User: The target is a Uma2 family endonuclease from Cyanophyceae: MQSIIQNPDSVKLIVEVVSTNWRDDYYNKLRDYEEMGIEEYWILDYAALGARKFIGNPKQPTIFVCHLVDGEYQMTSFTGNSPIVSPTFPQFNLSAQEIFDLAL
The starting binder is this nanobody: QVQLQESGGGLVQAGGSLRLSCAASGSISNALVIGWYRQAPGKQRELLASISVNGGIKYADSVKDRFTISRDNAKNTVYLQINSLKPEDTAVYYCNSLYLSSSSGIDEYWGQGTQVTVSS

This is the structural model for those sequences.
């Protein structure tokens, strides 16, 4: 799975699925998208590969929503059946588990 | 490319009701979320209601006791029943949909809008 930036002027949300190179998603891509001004960035860590400082102990599948506020991402995590909150798409009404079930 | 077309707007007296329809050119069973918004002149567009692919429903607090969202997947149509209408409900009402793109992103589509005018 790859990230998509079809048109930088129109891109509001980028979604990255975590693979074995999980540090890229949590550090490099996060910084790059923040610097590009992408309004919202999601990290889909469905296999719970990220470090415990991000996804907790015990590790569990997690979605992070990074929302750009004054040029800096504010990161919020979602797990299980709690509804995801997307500031960019307030109509969004699916939980982390529901997203993982659709993506898998 | 999905196209959305709203209908069912019009002029109605306060206390009245309308049923708005949002017809989609593609299958709505594949939409992650379909929502209704409205925008009055000079105001920001506001979310009224949404329905997810799994049937989950969300309402804005301002309308939750008067508005009802529903869908008919066979007709590729989402409805918004708007009851007990007030003059402050006067706005252009828009349908919105979110789809998974083939490239792991989210595609957003908007309809052209339907005018609702509530007279006192």
Where do they meet?

Expert: Mainly at a target loop running from F89 to L94. Target Q91 takes hydrogen bonds from binder Y37, S50 and N96. On one side, the binder's CDR2 reaches target helix residues E98 and L102; on the other, CDR3 meets target K12 and strand residue L13. Numbering is sequential along each chain, not an antibody scheme. Every structure and outcome here is a computed prediction rather than a laboratory measurement.

User: What does the first step do, S50→A in CDR2 with S104→F in CDR3?

Expert: The modelled interaction stays about the same, so neither substitution is kept. Alanine still rests against target Q91 but loses serine's hydrogen bond to its backbone. Phenylalanine, despite its size, only grazes target L13, I14 and V15.

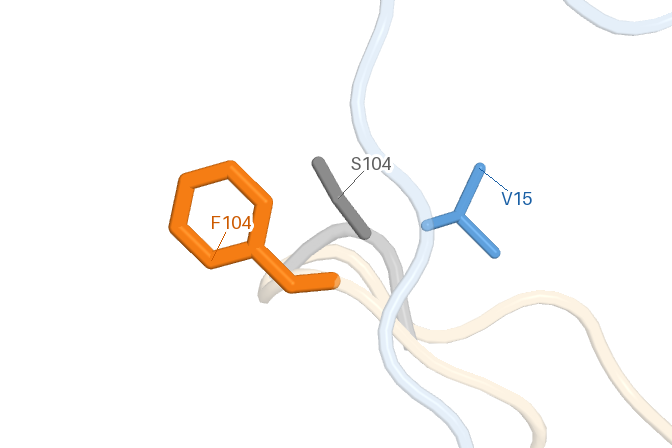
Binder S104→F near target V15, with the old side chain gray, the new one orange and the target blue. In every panel, a dashed line is a polar contact in that particular model; some don't hold up in repeat predictions, and the text doesn't count them.

User: And N96→L/S104→G, both in CDR3?

Expert: The modelled interaction gets much weaker, and no reliable pose emerges. Leucine cannot reproduce asparagine's hydrogen bond to target Q91, whereas binder S104 was only brushing the target. That suggests position 96, though this step doesn't separate the two.

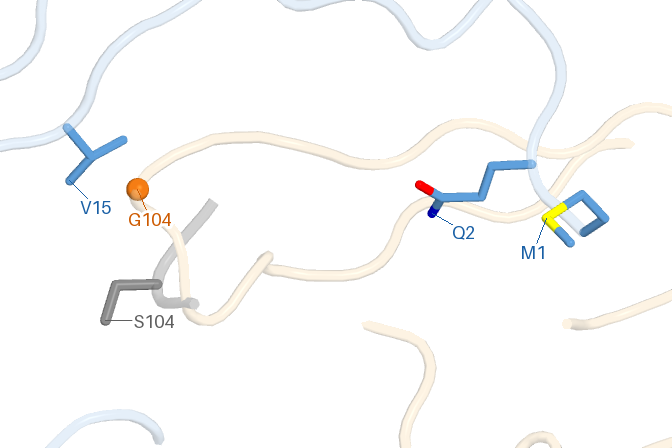
Binder S104→G near target M1, Q2 and V15.

User: What about E108→N, further along CDR3?

Expert: It leaves a far weaker modelled interaction, with the binder's placement uncertain. Glutamate forms a salt bridge with target K12 and lies against F89. Asparagine is neutral and shorter, so it probably lacks both the charge and the reach.

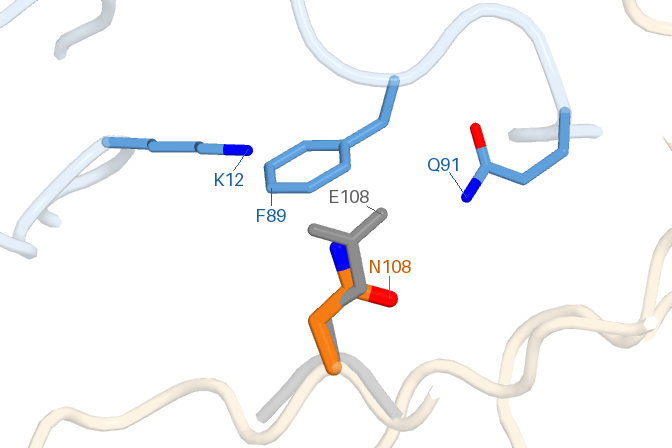
Binder E108→N, overlaid on the earlier pose, with target K12, F89 and Q91.

User: How does N54→L/N96→Y fare, spanning CDR2 and CDR3?

Expert: Again the modelled interaction weakens sharply. The two asparagines were hydrogen-bonded to target E98 and Q91, respectively. Leucine has no polar group to offer, and tyrosine may be too large beside Q91, but without a trustworthy pose neither can be singled out.

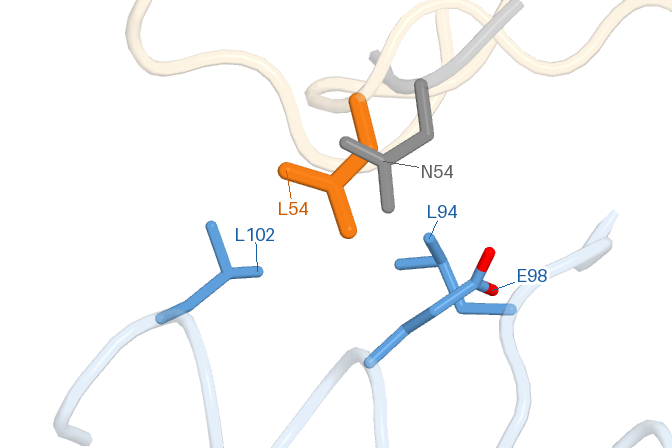
Binder N54→L with target L94, E98 and L102.

User: What happens with S52→R/K58→Y in CDR2?

Expert: The modelled interaction becomes much weaker, leaving no dependable pose. Binder S52 sits against target L94, and binder K58 donates a hydrogen bond to the backbone of target P90. Arginine may crowd the first spot, or rigid tyrosine may fail to replace flexible lysine at the second.

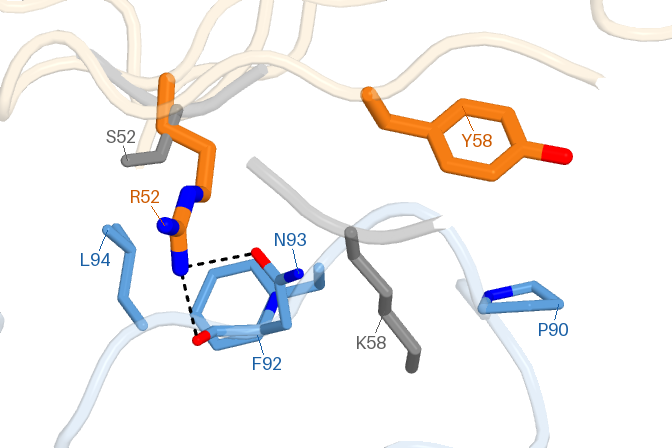
Binder S52→R/K58→Y with target P90, F92, N93 and L94.

User: And N96→H by itself?

Expert: The modelled interaction gets weaker, and the pose is unresolved. Histidine can form hydrogen bonds, but its ring presumably fits target Q91 less well than asparagine's compact amide. The starting sequence remains the best design so far.

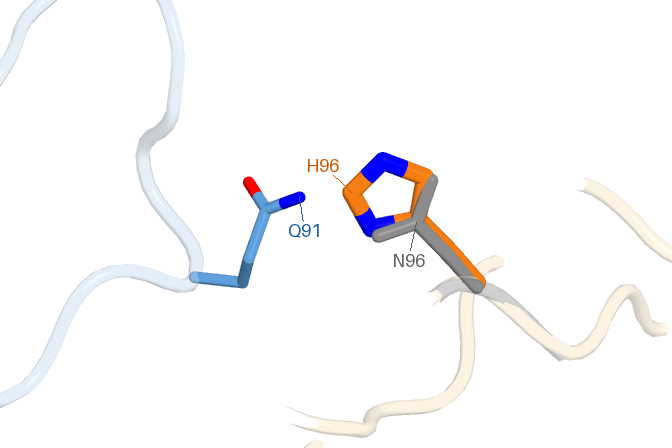
Binder N96→H, overlaid on the earlier pose, with target Q91.

User: What does L100→W do in CDR3?

Expert: It makes the modelled interaction stronger, giving a new best design so far. Leucine had no consistent contact, while tryptophan reaches target V15 in the strand as well as I99 and A103. Its broad ring seems to cover a nonpolar patch beyond leucine's reach. Binder Y37 loses some packing against target Q91, evidently an affordable cost.

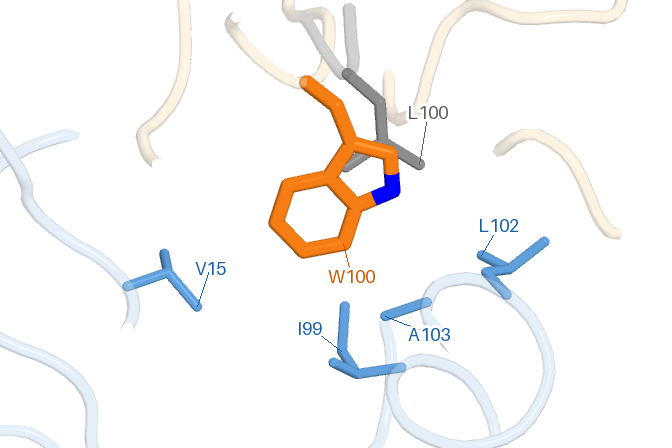
Binder L100→W with target V15, I99, L102 and A103.

User: With W100 carried forward, what about S50→I?

Expert: The modelled interaction weakens. Isoleucine touches target Q91 and N93, and binder L32 picks up target F92, but the hydrogen bond to Q91's backbone disappears. So do the bonds from binder G56 and K58 to target N93 and P90, and the salt bridge to target K12. Since the alanine variant lost the hydroxyl without evident harm, branched bulk is the likelier problem.

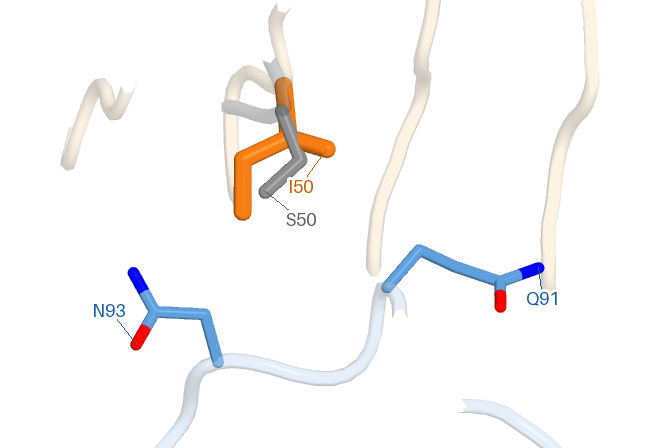
Binder S50→I with target Q91 and N93.

User: And V53→A/E108→Y, in CDR2 and CDR3?

Expert: The modelled interaction gets far weaker, and the binder shifts. Alanine still meets target L102 and tyrosine still meets F89, but the K12 salt bridge is gone. Binder G56, W100 and I106 lose contacts with target N93, V15 and L13, respectively, and new packing by binder L32, V33 and Y37 doesn't compensate. The lost charge is a plausible cause, though alanine may contribute.

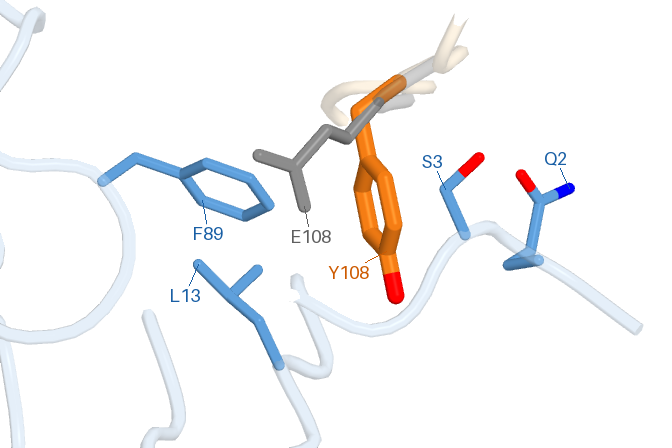
Binder E108→Y, with the old binder overlaid on the new pose, near target Q2, S3, L13 and F89.

User: How about N54→R/S104→G?

Expert: The modelled interaction gets stronger, and both substitutions join W100 in the best design so far. Arginine trades the hydrogen bond to target E98 for packing along L94 and E98 and a salt bridge with D101, a natural use of its long stem and charged tip. Binder V53 gains target L94, while W100 loses target A103.

Going into this step, binder S104 has a hydrogen bond to target S3 and a backbone-to-backbone bond with V15. Glycine keeps only the latter, which needs no side chain. The contacts point toward arginine, but the gain belongs to the pair.

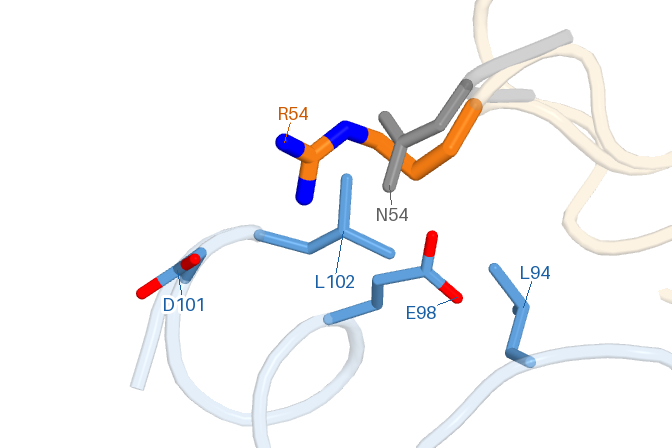
Binder N54→R with target L94, E98, D101 and L102.

User: What comes of L32→K/V33→L in CDR1?

Expert: A much weaker modelled interaction, with no convincing placement. Binder L32 covers target L94, and V33 fits against target Q91 and F92. Lysine would bring charge to a nonpolar contact, and leucine may overfill valine's space. Either could be responsible.

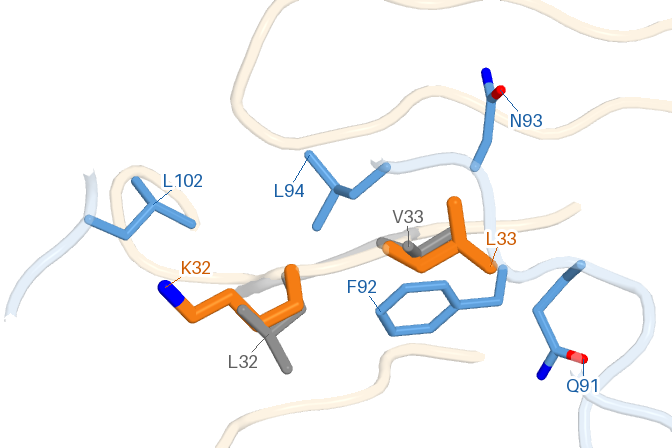
Binder L32→K/V33→L, overlaid on the earlier pose, with target Q91, F92, N93, L94 and L102.

User: What about L98→I in the binder's CDR3?

Expert: That makes the modelled interaction weaker. Isoleucine retains target F89 and Q91 and adds F92, but binder I106 loses its contact with target W42. Branching closer to the backbone may disturb the neighboring packing, even at the same size.

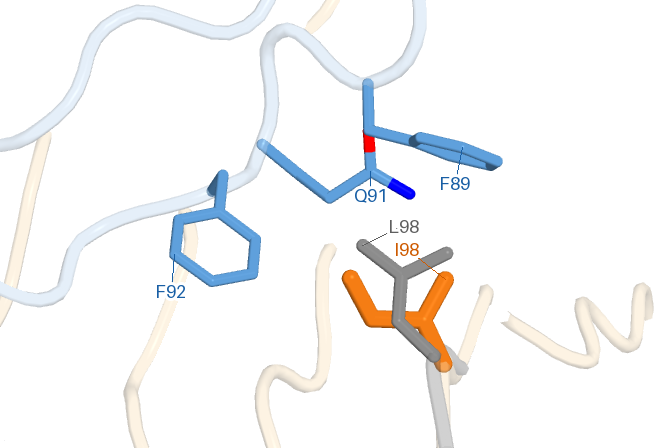
Binder L98→I with target F89, Q91 and F92.

User: And L98→M/I106→L, in the same loop?

Expert: Here too the modelled interaction weakens. Methionine keeps target F89 and Q91, while the new leucine keeps target L13 and F89 but exchanges W42 for F92. Binder E108 also loses its salt bridge to target K12. Both replacements are hydrophobic, so shape appears to matter too.

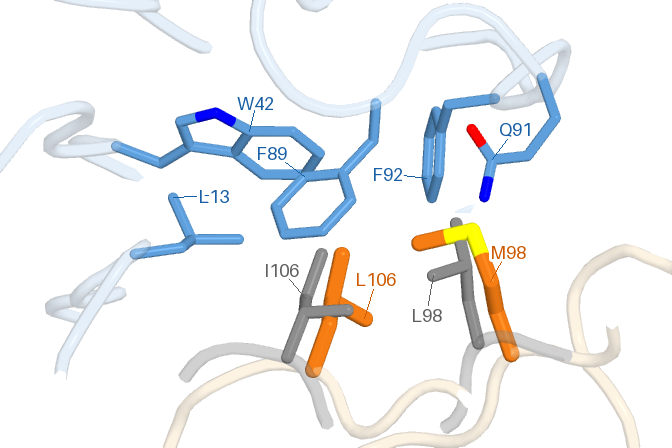
Binder L98→M/I106→L with target L13, W42, F89, Q91 and F92.

User: How does E108→M turn out?

Expert: The modelled interaction gets weaker. In the best design so far, glutamate pairs with target K12, lies against F89 and also hydrogen-bonds to Q91. Methionine preserves only the F89 contact, suggesting that length cannot stand in for the carboxylate.

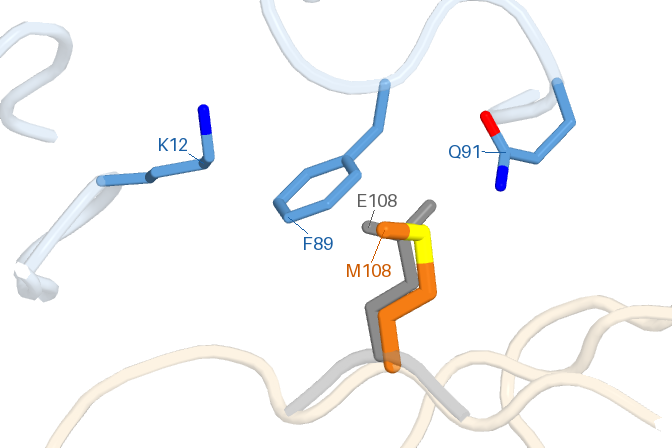
Binder E108→M with target K12, F89 and Q91.

User: What about R54→K/W100→L?

Expert: Together they weaken the modelled interaction. Lysine lies along target L94, E98 and L102 but, although positive, makes no salt bridge with D101. Leucine gives up tryptophan's contacts with target V15 and I99, and binder I106 loses target W42. The losses fit the earlier gains, though their shares are unknown.

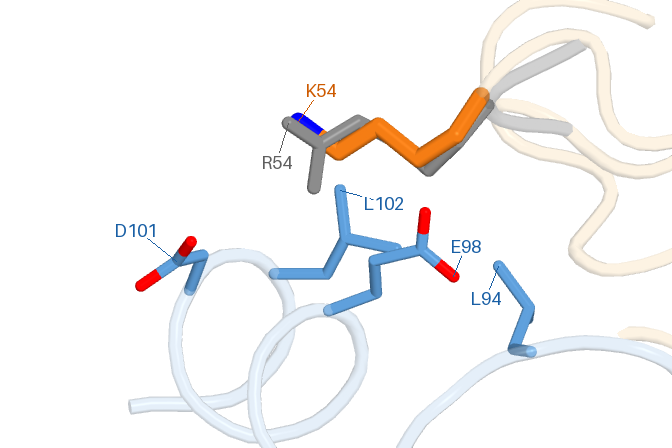
Binder R54→K with target L94, E98, D101 and L102.

User: And L98→Q?

Expert: The modelled interaction becomes far weaker, with no settled pose. Leucine was nestled against target F89 and Q91, and a polar amide is probably a poor replacement beside that aromatic ring.

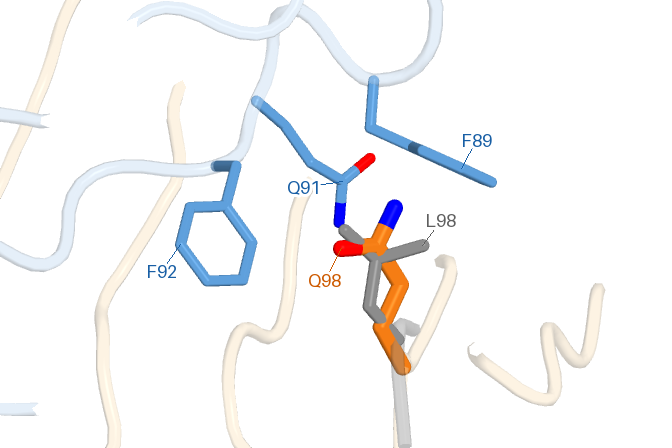
Binder L98→Q with target F89, Q91 and F92.

User: What does G105→E do in CDR3?

Expert: The modelled interaction is essentially unchanged, so glycine stays. Glycine only skims target L13, I14 and V15, whereas glutamate contacts V11. Binder W100 gains target L44 and A103, and I106 gains a backbone hydrogen bond with target L13. Meanwhile binder V53 loses target L94, and I106 loses target W42, so the changes may cancel.

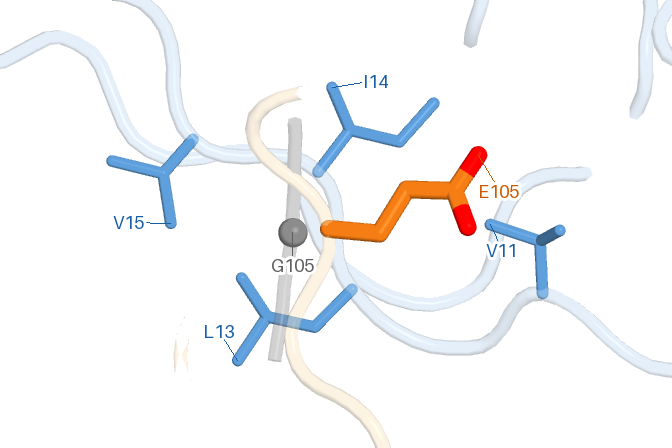
Binder G105→E with target V11, L13, I14 and V15.

User: And E108→K?

Expert: The modelled interaction gets much weaker. Lysine still touches target F89 but loses the K12 salt bridge and Q91 hydrogen bond, and binder L47 parts from target P90. Placing a positive charge near K12 likely turns attraction into repulsion.

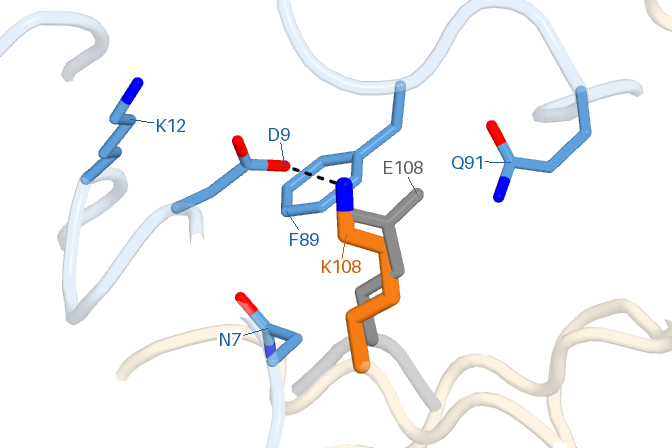
Binder E108→K with target N7, D9, K12, F89 and Q91.

User: Which design comes out best overall?

Expert: The one carrying N54→R/L100→W/S104→G. Its modelled interaction is much stronger than the starting design's, although the predicted interface is only moderately confident.

Its sequence is: QVQLQESGGGLVQAGGSLRLSCAASGSISNALVIGWYRQAPGKQRELLASISVRGGIKYADSVKDRFTISRDNAKNTVYLQINSLKPEDTAVYYCNSLYWSSSGGIDEYWGQGTQVTVSS

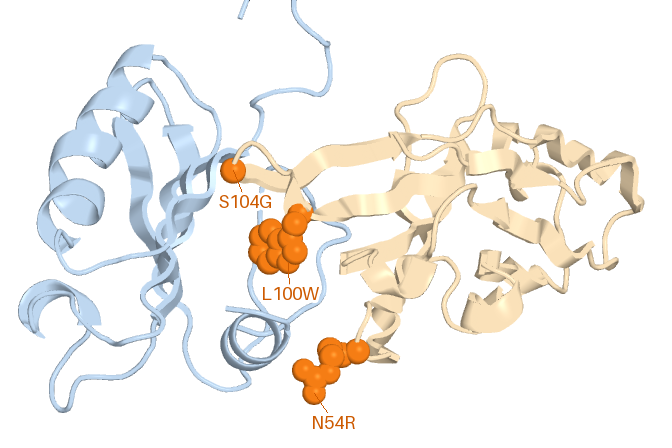
The final complex, with the target pale blue, the binder pale orange and side chains that differ from the start as orange spheres.

User: So what does this target want from a binder?

Expert: The predictions favor a close polar fit around target Q91, supplied by binder Y37, N96 and a small residue at 50. Around it they favor specific nonpolar shapes: binder L32 and V33 on the target loop, leucine at 98, isoleucine at 106, and tryptophan at 100 reaching target V15 and I99. Two salt bridges flank the site, from binder E108 to target K12 and from binder R54 to target D101. Binder position 104 contributes through its backbone, so glycine suffices.

They disfavor removing or reversing the charge at binder 108, replacing N96, adding bulk at 50, or making 98 polar. Paired substitutions also argue, less specifically, for leaving binder L32, V33, S52 and K58 alone.